User: The target is small ribosomal subunit protein bS6 from a candidate division TA06 bacterium.

Target sequence: MREYEMIVIFRPALEEAGLEEEIEKVSGLIKNDGTVTEINRWGTKPLSYEIAKERNGIYVLFRFQSEPSVLPELRRELQLDEQVLRQRIVLSGASEQASAEEVPDTGDKGGDEKS

Starting binder: GRIWILEVRLGRRHYVVRGRSRRELDRRAARVASRLRREARREFMQAWFSANGYPNARFYWEEEPQ

The two are predicted to dock like this:
């Protein structure tokens, strides 16, 4: 088991009920082989760069413990979710293996940007 | 080409992350975040994703030196 922190950025148009449904979905994906230890709703904030024509997003931080095998499935499901603009997972704390192991690479929806 | 730059200030610490693409910059920023203590990491990640909307963070690009 390893400890992770993940920021998920949802489309800003989500209302409270829709946001809670998305949070429940993400938590469920993690609980397949892990435990959610903390959820922090950071509210709507500007993006550092535009994603899918959005300039803002609703930020939610998930802190969780899981086997590394949860991460590929979690990332795949979130990439398919139309309400998710961006997600990033970071191995948190002083991990037993602090080298460049299975920390998921960052991926954006829509591929490379144009210049 | 362009060099993408993220600058984040957390207290007395000043973090500068560079990459030849947004993807490379994000990968390097994630490495910085993973080495921070929990509270600093959360502040860094929030600033990183909202740099242009935060007073303590900037996200921009510069041309490579000749």
């Amino acid at each position: 088991m390893r400890e992770y922190e993940m920021i998920v950025i949802f489309r800003p148009a989500l209302e409270e009920a829709g946001l809670e449904e998305e949070i429940e979905k993400v938590s469920g994906l993690i609980k397949n082989d892990g435990t959610v230890t903390e959820i922090n709703r950071w509210g709507t904030k500007p993006l550092s760069y535009e994603i899918a024509k959005e300039r803002n997003g609703i930020y939610v931080l998930f802190r969780f413990q899981s086997e590394p095998s949860v991460l590929p499935e979690l990332r795949r499901e979130l990439q398919l979710d139309e309400q998710v603009l961006r997600q990033r997972i970071v191995l948190s704390g002083a991990s037993e293996q602090a080298s460049a192991e299975e920390v998921p690479d960052t991926g954006d929806k829509g591929g490379d940007e144009k210049s | 080409g362009r060099i993408w730059i993220l600058e984040v200030r957390l207290g007395r610490r000043h973090y500068v992350v560079r990459g030849r693409s947004r993807r490379e910059l994000d990968r390097r920023a994630a490495r910085v975040a993973s080495r921070l203590r929990r509270e600093a990491r959360r502040e860094f990640m929030q600033a990183w994703f909202s740099a242009n909307g935060y007073p303590n963070a900037r996200f921009y690009w510069e041309e490579e030196p000749q």

Advisor: All structures and outcomes here are computational predictions, with no experimental check behind them.

User: In the first trial, would S34W and R41Q hurt how this binder sticks to the target?

Advisor: Yes, they are predicted to hurt badly. The binder's S34, on its first helix, only grazes the target's V90, L91 and G93. Its R41, on the second helix, forms a salt bridge with the target's E5 and rests against S92. Tryptophan adds bulk, glutamine removes the charge, and the variant has no reliable placement. Either could be responsible. The starting design remains the parent, the best so far.

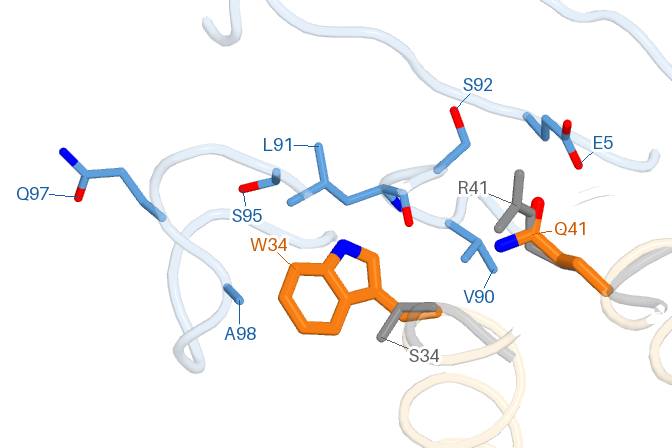
R41Q and S34W laid onto the parent's pose, with old side chains gray, new ones orange and target residues, including E5, V90 and L91, blue. Only one of the repeated predictions is pictured each time, with dashes for its possible hydrogen bonds; a bond that most other predictions lack is treated as absent in the text.

User: Do R41I and M45E reduce the binder's affinity?

Advisor: Yes, predicted affinity falls sharply. Isoleucine cannot pair with the target's E5, and glutamate puts a charge where the binder's M45 lies against the target's nonpolar I7 and V90. Both are plausible reasons why no clear binding mode emerges, and the pair is dropped.

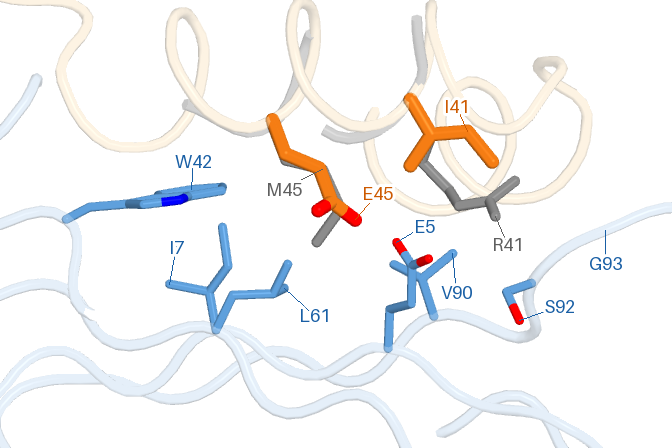
M45E and R41I overlaid on the parent's pose, near the target's E5, I7 and V90.

User: What is the expected binding outcome of D26N with R42K?

Advisor: Probably much diminished binding. The binder's D26 forms salt bridges with the target's R86 and R88 and a hydrogen bond with Y49, while its R42 pairs with the target's E5 and E38. Asparagine gives up the negative charge, and lysine stays positive but has less reach. The variant's position is uncertain, the blame cannot be divided, and the parent stays.

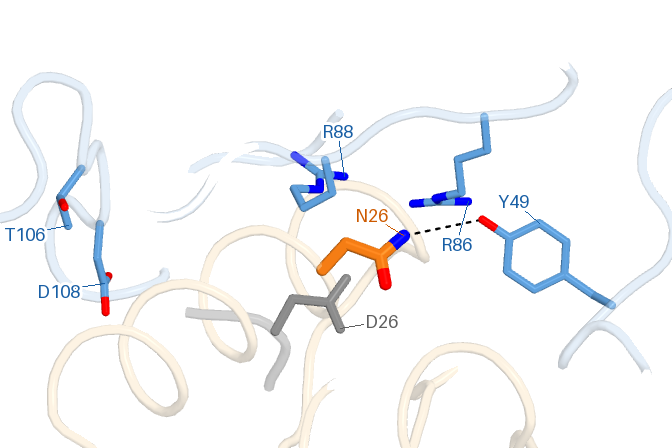
D26N beside the target's Y49, R86 and R88.

User: Suppose someone swapped in R22L and F49W. Would that be an upgrade for binding?

Advisor: No, a large predicted downgrade. The binder's R22 lies against the target's Y49 and pairs with E113, which leucine cannot do. Its F49, on the second helix, nestles among the target's I7, I9, Y59, R86 and R88, where tryptophan may be too big. No dependable complex is predicted, so neither is kept.

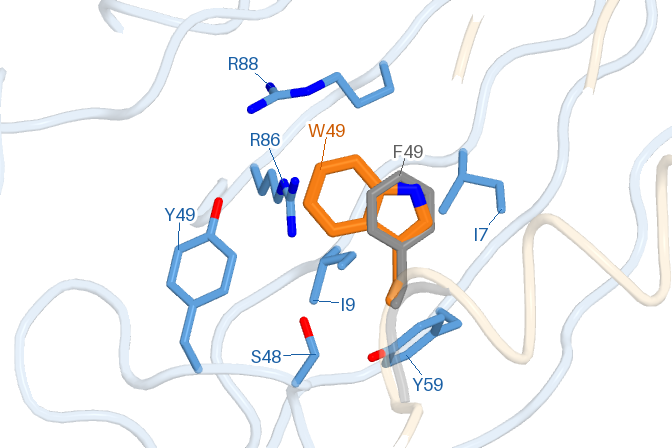
F49W placed on the parent's pose, among the target's I7, I9, Y59, R86 and R88.

User: Would F49N and Y54D hurt how the binder sticks?

Advisor: Yes, they are predicted to hurt. Asparagine brings a polar amide to the target's greasy I7 and I9, and aspartate replaces a binder loop tyrosine that hydrogen bonds to the target's K45. Aspartate might in principle attract that lysine, but the variant finds no convincing pose and is set aside.

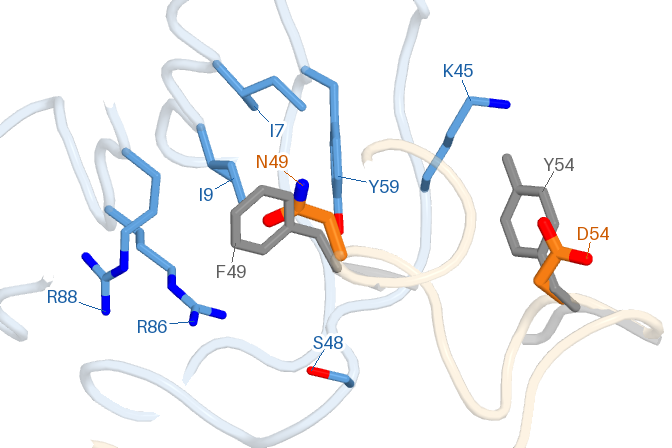
F49N and Y54D overlaid on the parent's pose, near the target's I7, I9, K45 and Y59.

User: Does F49Y reduce affinity?

Advisor: Yes, it greatly reduces predicted affinity. Tyrosine adds only a hydroxyl to the ring that sits against the target's I7, I9 and Y59, yet the binder no longer docks with any certainty. This suggests a pocket with little tolerance for extra length or polarity. The parent is unchanged.

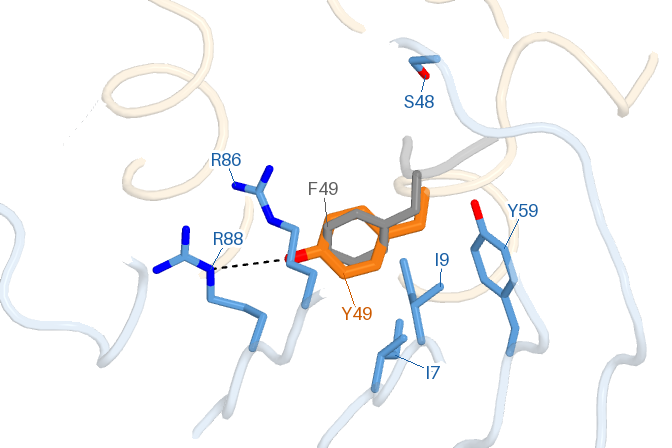
F49Y with the target's I7, I9, S48 and Y59.

User: What is the expected outcome of S34L?

Advisor: Probably far weaker binding. The binder's serine just brushes the target's V90 and L91, which look like suitable partners for leucine, but the variant has no trustworthy pose. Since tryptophan here was also part of a large predicted loss, there may be room only for a small side chain. Serine stays.

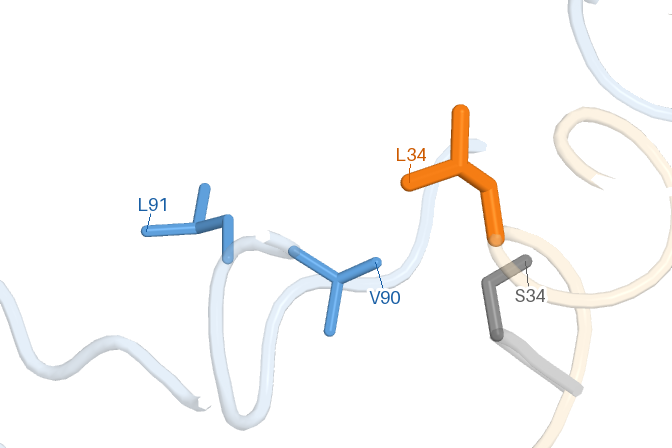
S34L next to the target's V90 and L91.

User: Would swapping in D26T and Q46R be an upgrade?

Advisor: No, the prediction is a steep downgrade. Threonine cannot form the binder's salt bridges to the target's R86 and R88. Arginine replaces a glutamine resting on the target's W42 and adds positive charge near its K45. With both changed and no settled pose, the cause stays open, and the pair is discarded.

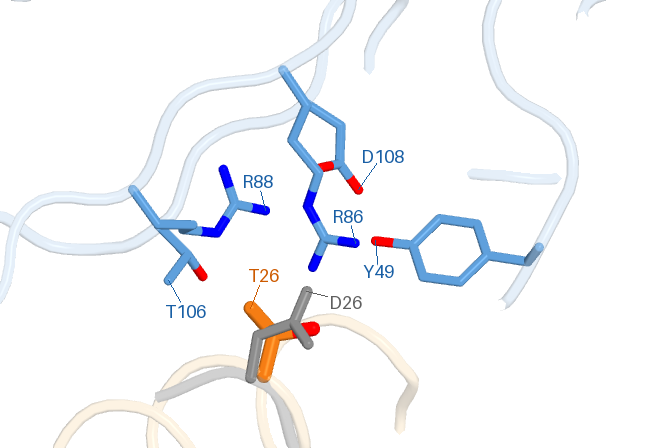
D26T laid onto the parent's pose, facing the target's Y49, R86 and R88.

User: Would R22Y hurt how the binder sticks?

Advisor: Yes, it's predicted to hurt. Tyrosine could conceivably stack on the target's Y49, but the modelled placement becomes unreliable. The binder's arginine offers a long, positively charged side chain to that ring and to E113, and an aromatic residue apparently cannot stand in for it. R22 is retained.

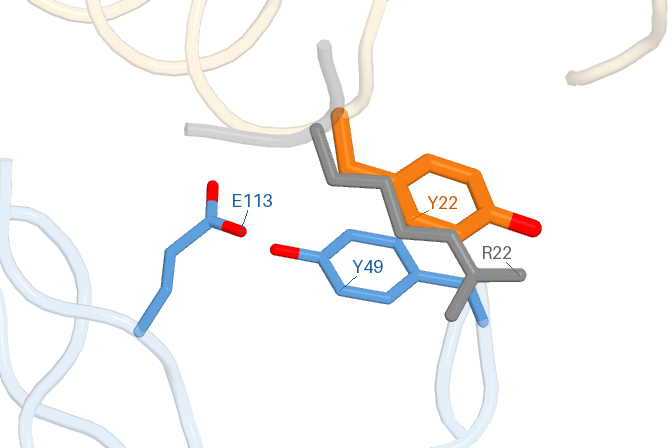
R22Y beside the target's Y49 and E113.

User: Does F49L reduce affinity?

Advisor: No, it raises predicted affinity substantially. Leucine keeps phenylalanine's packing against the target's I7, I9, Y59 and R86, along with the backbone hydrogen bonds to S48 and Y59, though it no longer packs against R88. The pose shifts: the binder's Q46 gains a hydrogen bond to the target's K45, its R42 settles against E5, and its D26 loses the hydrogen bond to the target's Y49.

Taken with the tryptophan, tyrosine and asparagine variants, this suggests that the pocket prefers a compact, fully nonpolar side chain, which may let the helix seat better. The F49L design becomes the parent.

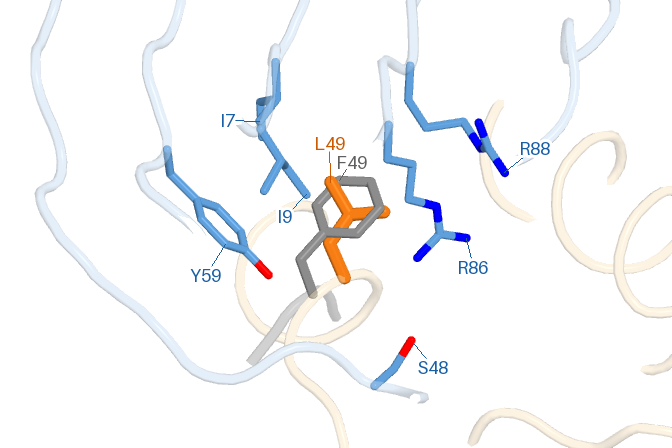
F49L among the target's I7, I9, S48, Y59, R86 and R88.

User: What is the expected outcome of R38K with R41M?

Advisor: Probably a large loss of binding. The binder's R38 sits near the target's R63, and lysine keeps that clash of like charges. Methionine at 41 resembles arginine's stalk but cannot form the salt bridge to the target's E5. The complex is poorly defined, and neither substitution is carried forward.

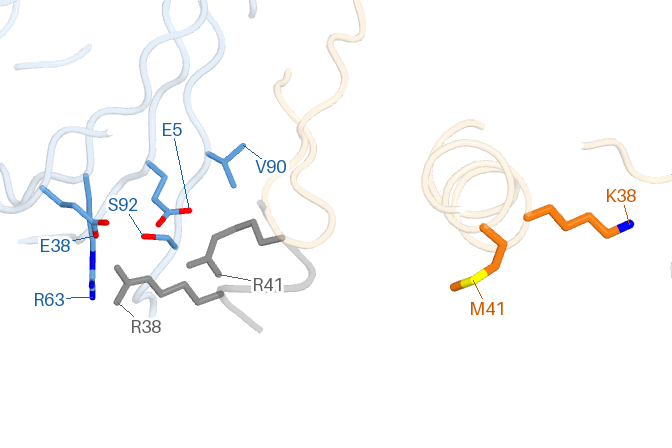
R38K and R41M overlaid on the parent's pose, near the target's E5, E38 and R63.

User: Suppose S50L and A51H go in. Is that an upgrade?

Advisor: No, a major downgrade in the predictions. The binder's S50 hydrogen bonds to the target's Y59 and the backbone of P46, and leucine has no hydroxyl to offer. Histidine adds bulk where the binder's A51 skims the target's S48. Lost bonds or crowding could explain the lack of a clear pose. The parent stands.

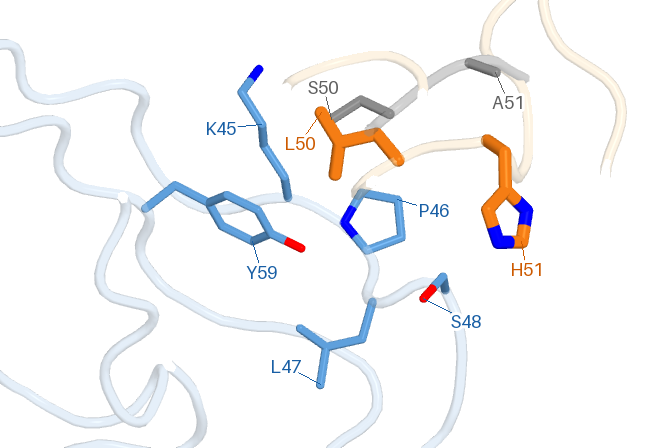
S50L and A51H by the target's P46, S48 and Y59.

User: Would R41Q alone hurt how the binder sticks?

Advisor: Yes, it's predicted to hurt severely, and it is rejected. The parent's R41 pairs with the target's E5 and leans on S92, whereas with glutamine the binder cannot be placed reliably. Glutamine, isoleucine and methionine all lack the positive charge, and every variant carrying one fares much worse, so the salt bridge probably matters.

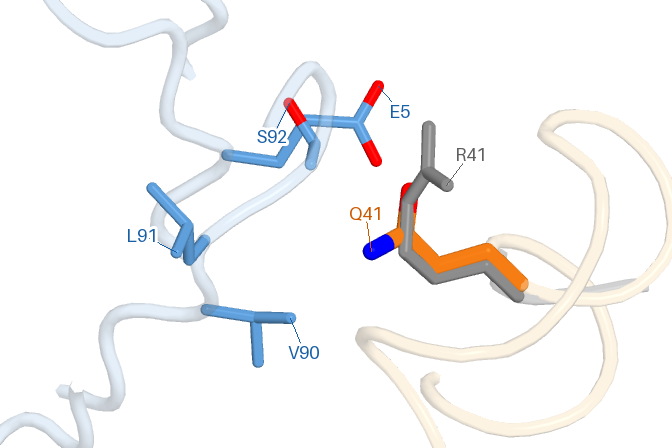
R41Q placed on the parent's pose, near the target's E5 and S92.

User: Does A51G reduce affinity?

Advisor: No, it leaves predicted affinity about as it is. The pose shifts, but alanine and glycine in this binder loop both make only glancing contact with the target's S48, so the methyl group seems to contribute little. The parent keeps its alanine.

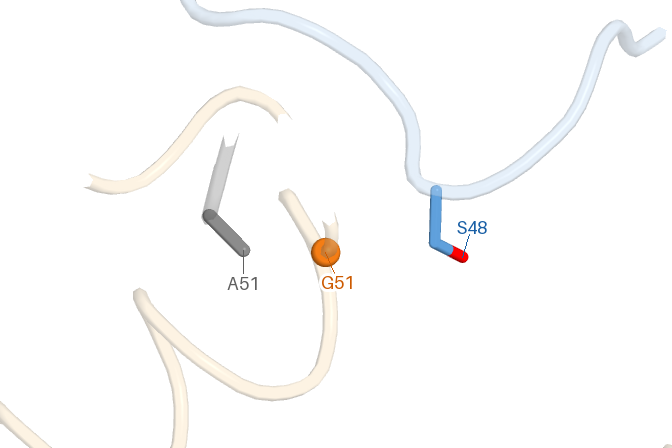
A51G next to the target's S48.

User: What is the expected outcome of A30E together with A51G?

Advisor: Probably improved binding. The binder's A30, on the first helix, hardly reaches the target's I89 and V90. Glutamate extends to the target's R88, packing against it and forming a salt bridge, while G51 still only brushes S48. Because A51G alone makes little difference, the gain most likely comes from A30E. Both enter the new parent.

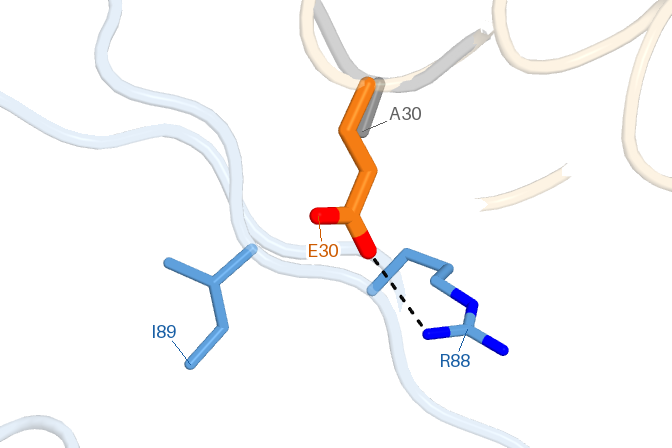
A30E near the target's R88 and I89, with the old binder laid onto the new pose.

User: Would swapping in R22E be an upgrade?

Advisor: No, a predicted downgrade. In this parent the binder's R22 packs against the target's Y49 without a steady salt bridge to E113. Glutamate scarcely meets the ring, and the pose shifts. As with tyrosine here, losing arginine's long, positive side chain against that ring is a plausible cause. R22 stays.

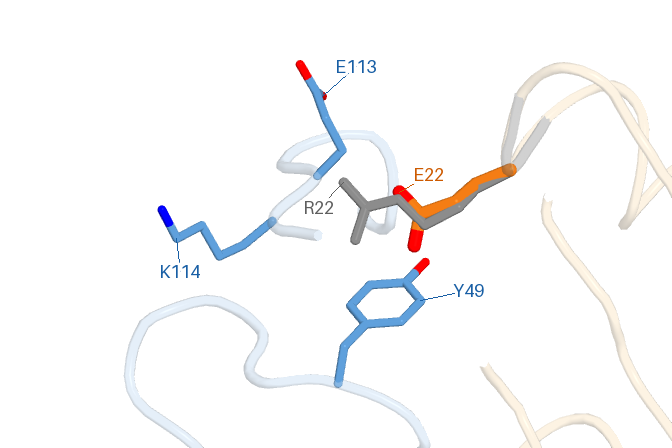
R22E near the target's Y49 and E113, with the old binder laid onto the new pose.

User: Would R22E with E30S hurt how the binder sticks?

Advisor: Yes, the predicted damage is large. The binder's E22 again loses most contact with the target's Y49. Serine at 30 gives up the packing and salt bridge with the target's R88 and only grazes I89 and V90. In the shifted pose the binder's Q46 gains packing against the target's K45, evidently too little to compensate. The drop exceeds that of R22E alone, which supports the value of E30, and the parent is kept.

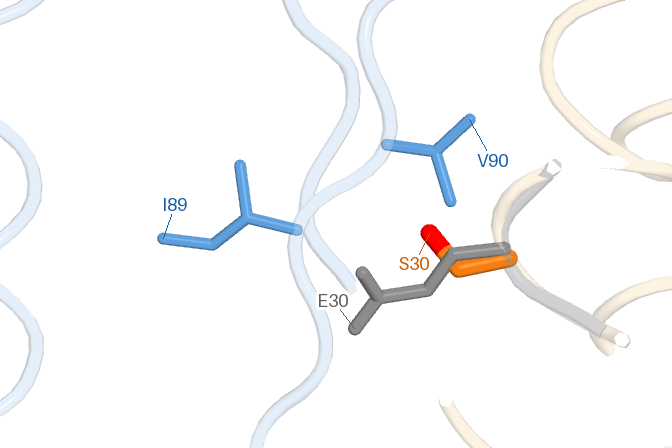
E30S near the target's I89 and V90, with the old binder laid onto the new pose.

User: Do R37L and R42H reduce affinity?

Advisor: No, they raise predicted affinity. Binder position 37, in a loop, has no lasting target contact as either residue. At 42, histidine keeps arginine's packing against the target's E5, W42 and L61, and trades the salt bridges to E5 and E38 for a hydrogen bond to E5. It also removes a positive charge near the target's R63. The pose shifts, and the binder's R38 now pairs with the target's E38. Reduced repulsion and this new pairing may explain the gain, though neither substitution is tested alone. Both are kept.

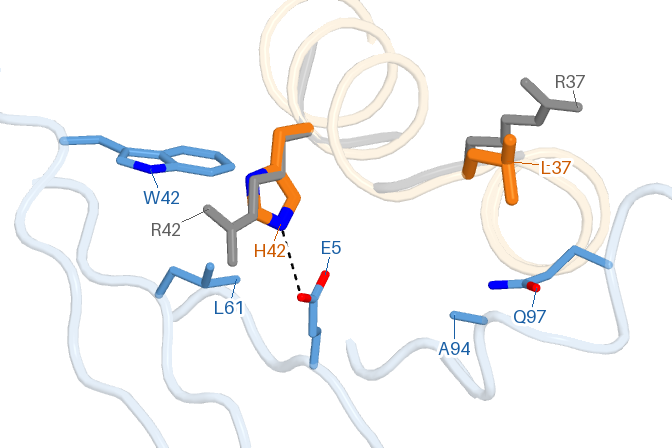
R42H and R37L with the target's E5, W42 and L61, the old binder laid onto the new pose.

User: Which design is best overall?

Advisor: The one carrying A30E, R37L, R42H, F49L and A51G. It is predicted to bind far better than the start, with a confidently modelled interface.

Final binder: GRIWILEVRLGRRHYVVRGRSRRELDRRAERVASRLLREARHEFMQAWLSGNGYPNARFYWEEEPQ

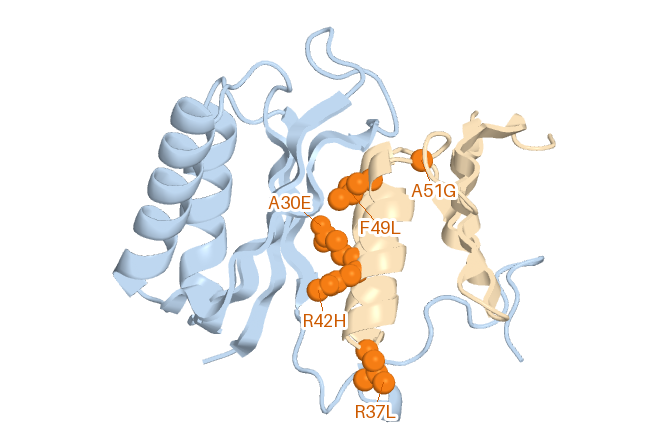
The whole final complex, with the target pale blue, the binder pale orange and side chains that differ from the start as orange spheres.

User: What does this target want from a binder?

Advisor: The predictions favor a compact nonpolar anchor at binder position 49, with leucine against the target's I7, I9 and Y59. Beside it, the binder's M45 covers the target's I7 and V90, and its S50 hydrogen bonds to P46 and Y59, though both are changed only in paired trials.

Around this core, they favor matched charges and polar contacts: the binder's D26 and E30 facing the target's R86 and R88, its R41 and H42 meeting the target's E5, and its R22 lying on the target's Y49. Support is firmest for E30, R41 and R22.

They disfavor larger or polar residues at binder position 49, bulk at 34, loss of the charge at 30 or 41, and tyrosine or glutamate at 22.